Substitutions in a nanobody against a Fusobacterium DUF1018 protein

Target, a DUF1018 domain-containing protein from Fusobacterium: MEKIKNGQIKYIHILKNKLNLKDEDYRNLLESKFNKKTSKDLSSKQAEILIKILERLIDNYATEKQKNKLNSLYRKVYKEKDKKEFIEEYLGKGKTENNMNIQECSKLIYILEEIVEWQEKKFGGNNE

Starting nanobody, numbered sequentially rather than by an antibody scheme: EVQLVESGGGLVQPGRSLTLSCAASGFTVRFRSMGWYRQAPGKQRELVAAIVAEGTEYADSVKGRFTISRDNAKNSIYLQMNSLRPEDTALYYCALFYPGGRDFIEENVDYWGQGTQVTVSS

Modelled complex:
């Protein structure tokens, strides 16, 4: 088995940063899946497997379409443009636009859509 | 743990003013939908005012007299009640709505405060 290649190390770091994995979670993944303490100890084949695991995790991240919709709705509702505190209120400390998953982003979109619908109902003069 | 603590109720003469406060803990008021409800003896609890993002909503009976506001630094909401009338007499409750609720109806309230009594009597 060949040792991990430099290109694989570099790509794994890119994927890890995109996932915003804490060091302890990353080490637990390496230990549980490969019985290794660092990615530098992986074979090239093990690194391919790790890359596929990380890519699958990233596929669960919010899409660019979702993030664009989130931004558009947020700006309809709030004057301030920084949504960090909004995201943390609903998703918890440490959650960001870049590490939220599809379901979490859908939750925020839903919340903002409900507020926008209230704003439109009030403006539209619903005479029920 | 979410807690809502109302204060500022009391006995006042008609035409006077009163400010109710609701101190929140366990969440940040800045991004949450909240409101004031009231229940007069023998009546159903009704919405008085709601604060939703950057906007507000009022019951017709209090519009122009009452103002809901938010102070993010104190993690509190307020109800400024001006030109009080005997029919404003009620137990006033602070409410936190569910995040996904569309309408600000009682069924969409997640947490209630204990209530603070307002009595308007000549």
């Amino acid at each position: 088995m060949e040792k991990i290649k430099n290109g694989q190390i570099k790509y794994i770091h890119i994927l890890k940063n995109k996932l915003n994995l804490k060091d302890e979670d990353y080490r637990n993944l390496l230990e549980s899946k490969f019985n290794k303490k660092t990615s530098k100890d992986l074979s090239s084949k093990q690194a391919e497997i790790l890359i596929k695991i990380l890519e699958r995790l990233i596929d669960n991240y919010a899409t660019e379409k979702q993030k664009n919709k989130l931004n558009s709705l947020y700006r309809k509702v709030y004057k301030e443009k920084d949504k960090k505190e909004f995201i943390e209120e609903y998703l918890g400390k440490g959650k960001t636009e870049n590490n939220m998953n599809i379901q979490e982003c859908s939750k925020l979109i839903y919340i903002l859509e409900e507020i926008v619908e209230w704003q439109e109902k009030k403006f539209g003069g619903n005479n029920e | 743990e979410v807690q809502l603590v109302e204060s500022g109720g009391g006995l006042v003469q008609p035409g006077r003013s009163l400010t109710l406060s609701c101190a929140a803990s366990g969440f940040t008021v800045r991004f949450r939908s909240m409101g004031w409800y009231r229940q007069a003896p023998g009546k159903q609890r009704e919405l008085v005012a709601a604060i939703v993002a950057e906007g507000t909503e009022y019951a017709d009976s209090v519009k122009g007299r009452f103002t809901i506001s938010r102070d993010n630094a104190k993690n509190s909401i307020y109800l400024q009640m001006n030109s009080l009338r005997p029919e404003d007499t009620a137990l006033y409750y602070c409410a936190l709505f569910y995040p996904g609720g569309r309408d600000f109806i009682e069924e969409n309230v997640d947490y209630w405060g204990q209530g603070t009594q307002v009595t308007v009597s000549s």

All structures and outcomes here were predicted by computation, and no binding was measured.

1. E57D+R102V ranked higher than the starting nanobody. In CDR2, Glu57 had hydrogen-bonded to target Trp118, whereas the shorter Asp57 formed a salt bridge with target Lys122. In CDR3, Val102 gave up the arginine's salt bridges to target Glu114 and Glu117 and lay against Glu114, Ile115 and Trp118 on that helix. A compact nonpolar side chain plausibly suited this partly hydrophobic surface, though either substitution could have supplied the gain. Both were carried forward in the new incumbent.

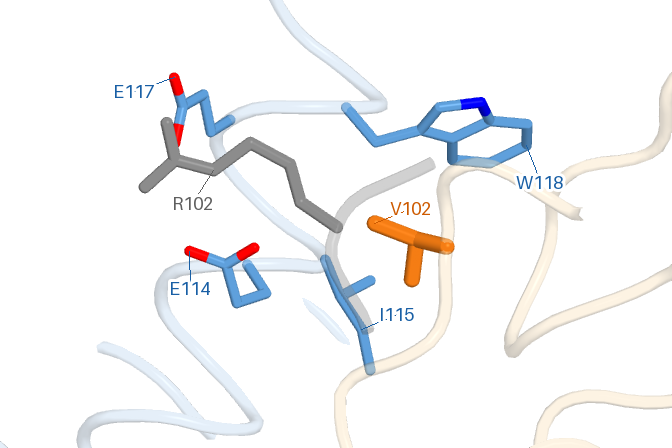
R102V beside target Glu114, Ile115, Glu117 and Trp118, with the old side chain gray, the new one orange and target residues blue. Only one of the repeated predictions is pictured each time, with dashes for its possible hydrogen bonds; only those that persist from model to model count as bonds in the text.

2. A53M+D57E was predicted to be strongly deleterious and was discarded. In the incumbent, Ala53 rested against target Tyr78 and Asp57 paired with target Lys122; the variant could not be placed reliably on the target. Since the starting interface had accommodated Glu57, crowding by methionine seemed the likelier cause, although this round did not separate the two.

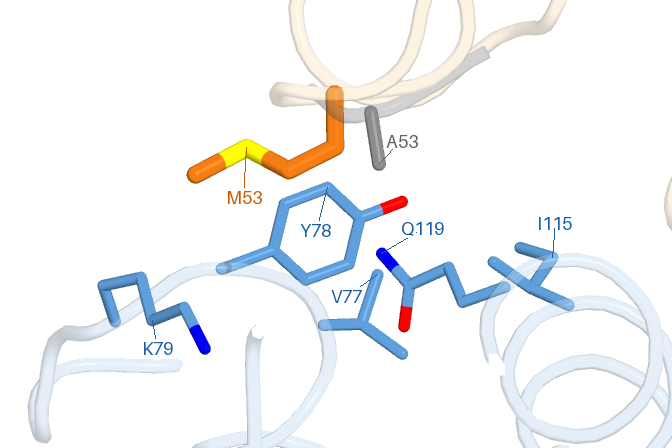
A53M with target Val77, Tyr78, Ile115 and Gln119.

3. F31P ranked lower than the incumbent. Phe31, in CDR1, had nestled among target Tyr74, Tyr78, Glu85, Phe86 and Glu89. Proline made backbone hydrogen bonds to target Tyr78 and Tyr90 but packed only against Phe86 and Glu89, suggesting that it underfilled this aromatic pocket. Binder Thr28 and Arg30 also lost polar contacts, and new CDR2 contacts with target Val77 and Lys79 evidently did not compensate.

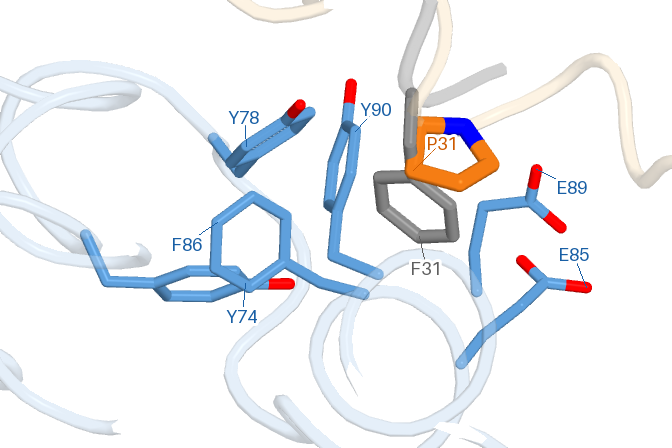
F31P among target Tyr74, Tyr78, Phe86, Glu89 and Tyr90.

4. F27R+R30S was expected to give a weaker binder. Phe27 in CDR1 had grazed target Glu89, while Arg27 found no lasting partner. Ser30 replaced the arginine's salt bridge to target Glu80 with backbone hydrogen bonds to Lys81 and Glu89, and binder Thr28 lost its hydrogen bonds to target Glu89. Removing a positive charge beside this acidic patch may have hurt, but neither substitution was isolated here.

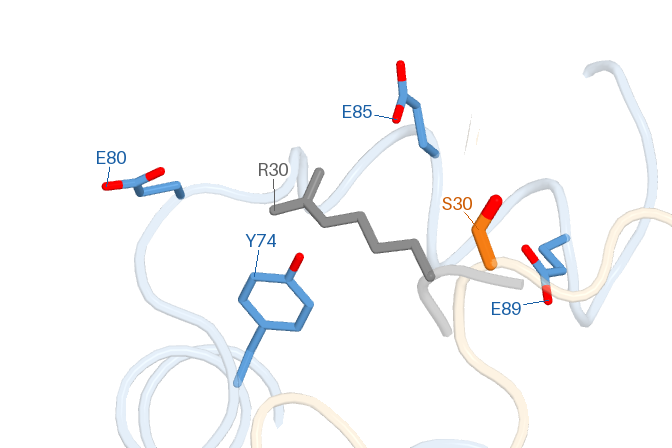
R30S near target Tyr74, Glu80, Glu85 and Glu89.

5. A53L ranked far lower. Where Ala53 in CDR2 had fitted against target Tyr78, leucine left no trustworthy model of the complex. This single substitution suggested a space with room for a methyl group and little more, which would also account for the methionine result in round 2.

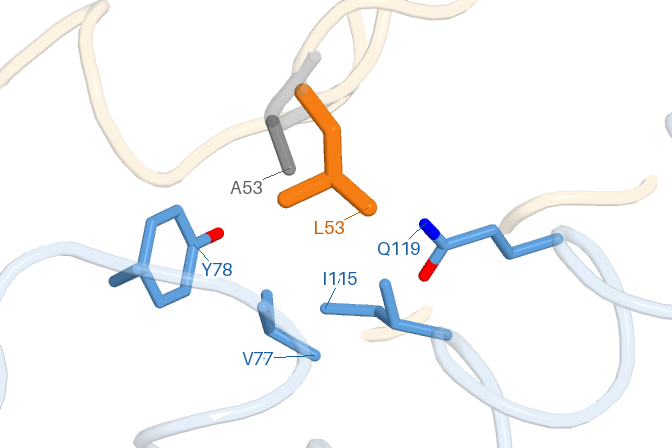
A53L with target Val77, Tyr78, Ile115 and Gln119.

6. For F31S+F104Y, the predicted effect was severely deleterious. The incumbent's Phe31 occupied the pocket around target Tyr78 and Phe86, and its Phe104, in CDR3, leaned on target Trp118. No dependable binding arrangement emerged for the variant. Serine removed an entire ring while tyrosine added only a hydroxyl, making position 31 the more plausible, though unproven, source of the loss.

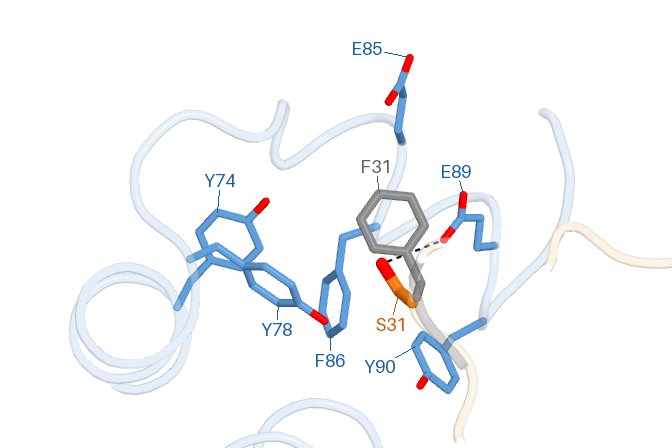
F31S among target Tyr74, Tyr78, Glu85, Phe86 and Tyr90.

7. F31T+P99E ranked below the incumbent. Thr31 kept the backbone hydrogen bond to target Tyr90, but its packing shrank to Phe86 alone. In CDR3, Glu99 stayed against target Tyr90 and gained a salt bridge to Lys107 while losing the proline's contact with Ile111. Binder Arg30 also lost its salt bridge to target Glu80. The new charge pair apparently could not repay these combined losses.

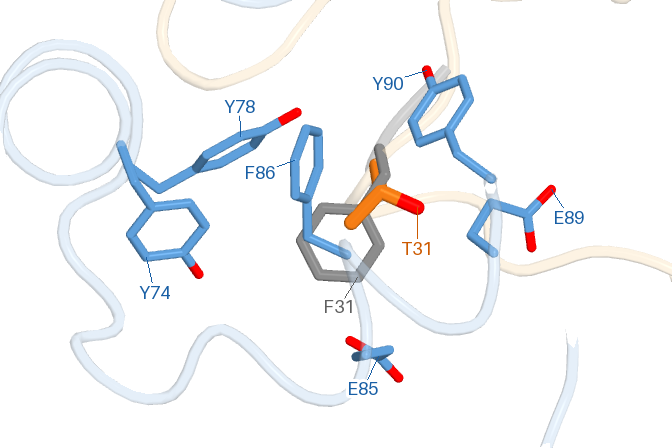
F31T with target Tyr74, Tyr78, Phe86, Glu89 and Tyr90.

8. G101K was predicted to be beneficial and joined E57D+R102V in the incumbent. Gly101 in CDR3 had made no persistent contact, and Lys101 only brushed target Tyr110, so the contacts did not explain the gain. A less flexible loop, or added positive charge near an acidic surface, remained conjectures.

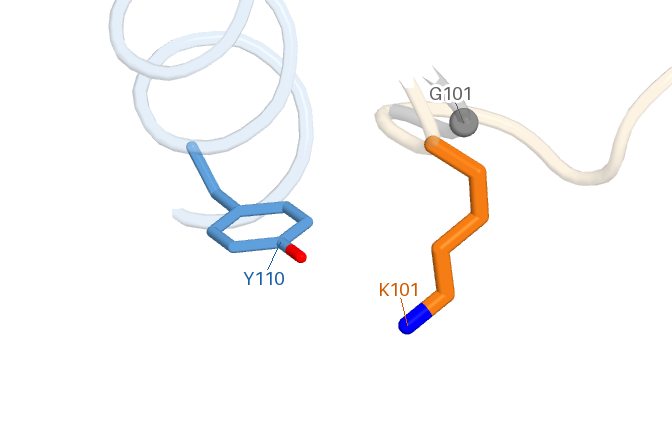
G101K beside target Tyr110.

9. F27Q+F31M ranked far below the new incumbent. Gln27 skimmed target Glu89 as phenylalanine had, and Met31 preserved the packing against target Tyr78, Glu85, Phe86 and Glu89 and the backbone bond to Tyr90. Binder Thr28 lost its backbone hydrogen bond to target Glu89, a small change for so large a drop. Ring shape may have mattered at either position.

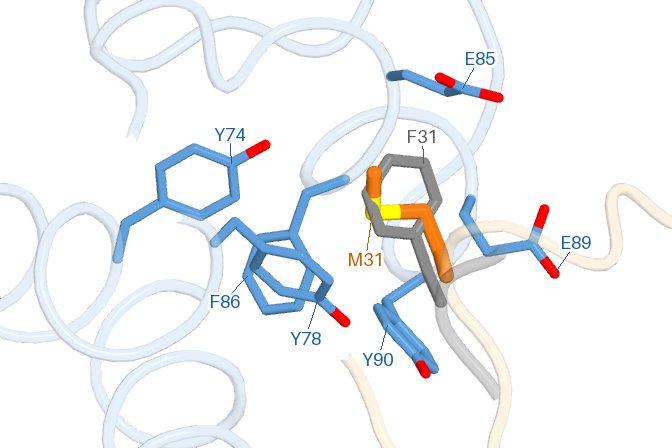
F31M among target Tyr78, Glu85, Phe86, Glu89 and Tyr90.

10. With F27R alone, the nanobody was expected to be a weaker binder. Both side chains made only glancing contact with target Glu89, and binder Thr28 gained packing against that residue, so the interface offered no clear explanation. Phe27 may instead have supported the conformation of CDR1, as aromatic residues there often do.

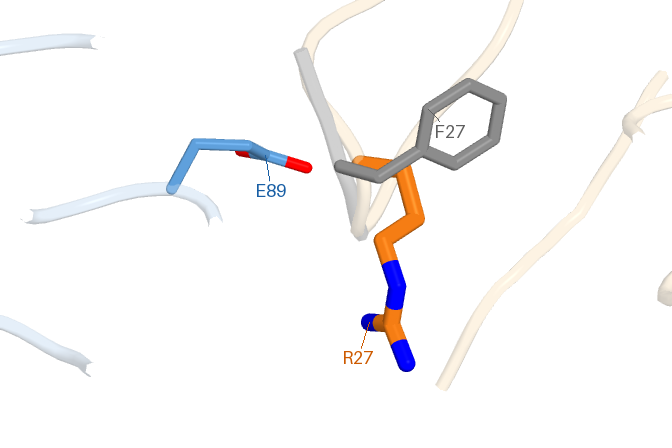
F27R beside target Glu89.

11. R32Y+G100I was predicted to be neutral, and the incumbent stayed. In CDR1, Tyr32 exchanged the arginine's salt bridge to target Glu89 for a hydrogen bond and still lay against Glu89 and Tyr90. In CDR3, Ile100 reached target Ile111 and Ile115, where glycine had made little contact. Binder Pro99 lost target Ile111 but gained a backbone hydrogen bond to Tyr90. The gains and losses may have cancelled.

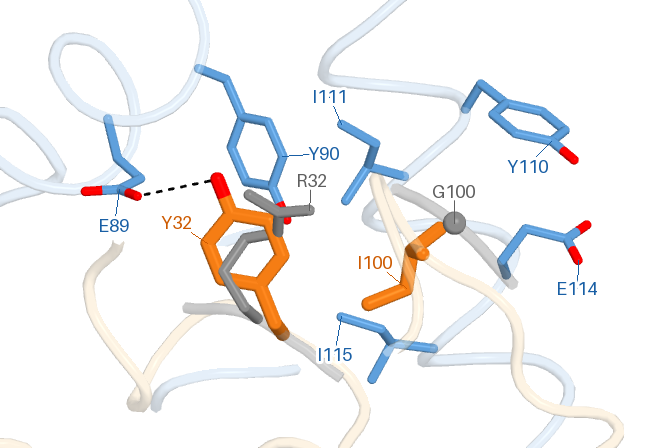
R32Y+G100I with target Glu89, Tyr90, Ile111 and Ile115.

12. R30G+R32I ranked much lower. Gly30 lost the salt bridges to target Glu80 and Glu85 and merely grazed Tyr78. Ile32 retained packing against target Glu89 and Tyr90 but could not pair with the acid. Stripping both positive charges from CDR1 probably mismatched this acidic surface, although glycine's flexibility could also have contributed.

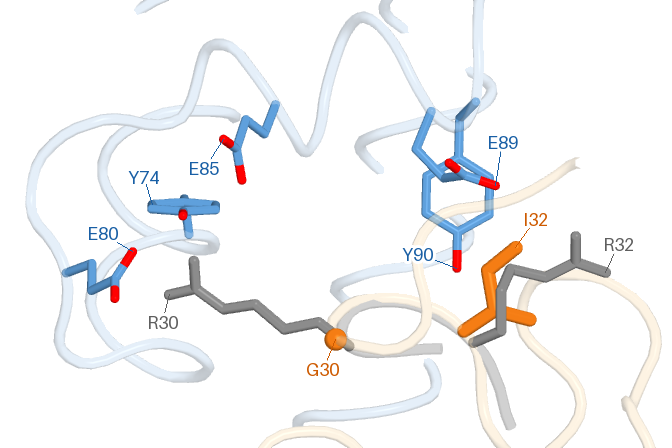
R30G+R32I with target Glu80, Glu85, Glu89 and Tyr90.

13. T28I+T56R ranked about level with the incumbent and was not kept. In CDR1, Ile28 held the backbone hydrogen bond to target Glu89 and replaced the side-chain bond with packing. In CDR2, Arg56 lost the threonine's backbone bond to target Lys122 and only skirted that residue and Trp118. Neither threonine side chain appeared essential.

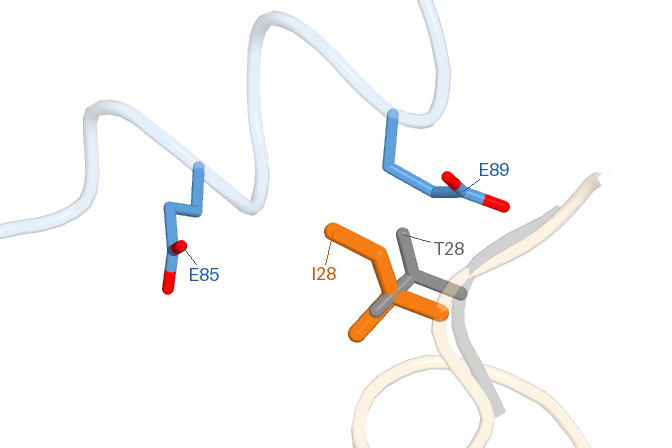
T28I near target Glu85 and Glu89.

14. F27L+G55P was expected to yield a much weaker binder. Binder Phe27 and Gly55 had made only marginal contact with target Glu89 and Trp118, respectively, yet the variant had no reliably modelled position on the target. Loop shape was a possible cause: proline restricts the backbone where CDR2 may have needed glycine's freedom, and leucine removed the ring at position 27.

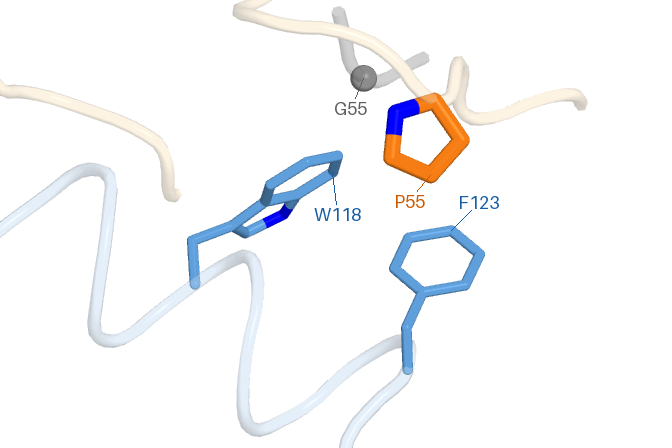
G55P near target Trp118 and Phe123.

15. R30K+F104W ranked higher, and both substitutions entered the incumbent. Lys30 kept the salt bridge to target Glu80 but not the one to Glu85. Trp104 met target Trp118 as phenylalanine had, now with a larger ring system, and binder Asp57 gained packing and a hydrogen bond to the same tryptophan. A closer fit around it was a reasonable explanation, but the credit belonged to the pair.

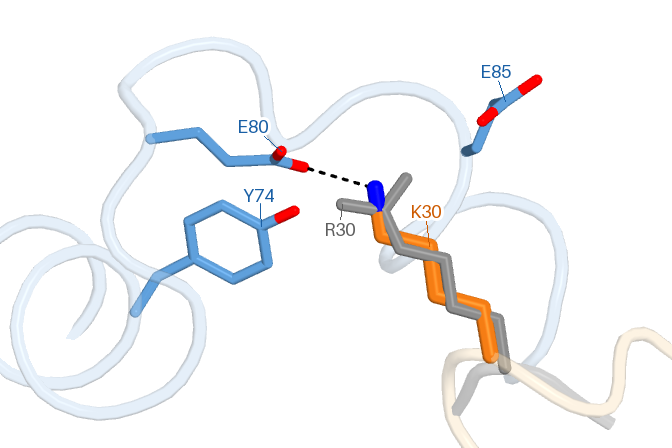
R30K with target Tyr74, Glu80 and Glu85.

16. D57A+W104M was predicted to be deleterious and was dropped. Ala57 lost the salt bridge to target Lys122 along with the hydrogen bond and packing to Trp118, which binder Met104 also scarcely reached. Binder Phe31 lost target Tyr74. New contacts from binder Lys30 to target Glu85 and from binder Glu54 to target Lys79 seemingly could not offset the looser hold on the tryptophan.

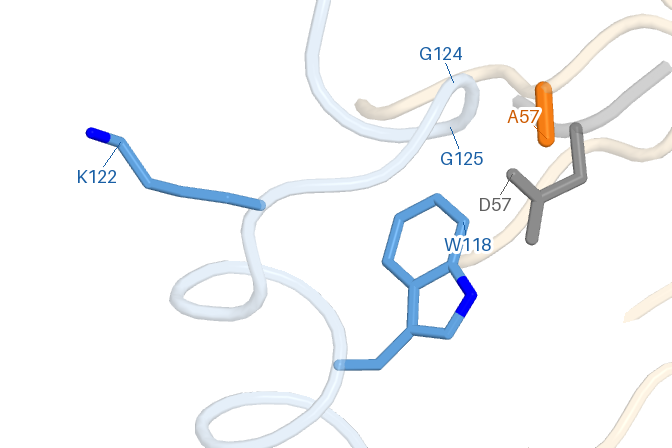
D57A with target Trp118, Lys122, Gly124 and Gly125.

The best design overall carried R30K+E57D+G101K+R102V+F104W, ranked far higher than the start and had a confidently predicted interface. Its sequence was: EVQLVESGGGLVQPGRSLTLSCAASGFTVKFRSMGWYRQAPGKQRELVAAIVAEGTDYADSVKGRFTISRDNAKNSIYLQMNSLRPEDTALYYCALFYPGKVDWIEENVDYWGQGTQVTVSS

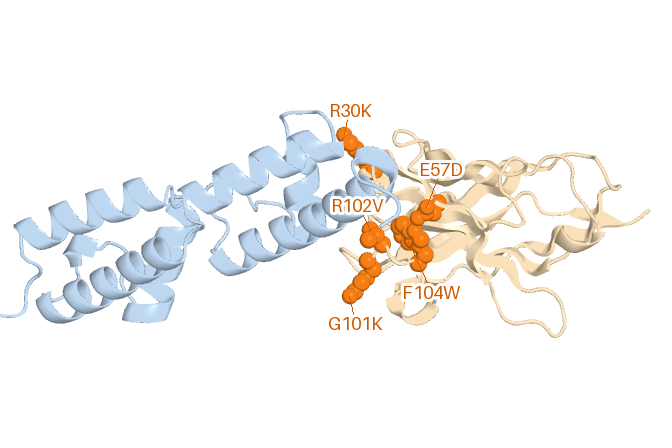
The final complex, with the target pale blue, the binder pale orange and side chains that differ from the start as orange spheres.

The predictions favored a binder that engaged two patches on this target. At the first, binder Phe31 filled the pocket around target Tyr78 and Phe86, flanked by positive side chains at positions 30 and 32 facing target Glu80 and Glu89. Lysine or arginine served at 30, and a hydrogen-bonding tyrosine was tolerated at 32 alongside G100I. At the second, target Trp118 was surrounded by the binder's nonpolar Val52 and Val102, aromatic Trp104 and acidic Asp57, which also paired with target Lys122. Binder Pro99 spanned target Tyr90 and Ile111 between the patches, and lysine was preferred to glycine at 101 for unclear reasons.

The predictions disfavored bulk at binder position 53 and every variant that replaced Phe27 or Phe31. On the evidence of paired substitutions only, they also argued against removing the charge at 30, placing proline at 55, and giving up the acid at 57 together with the aromatic ring at 104.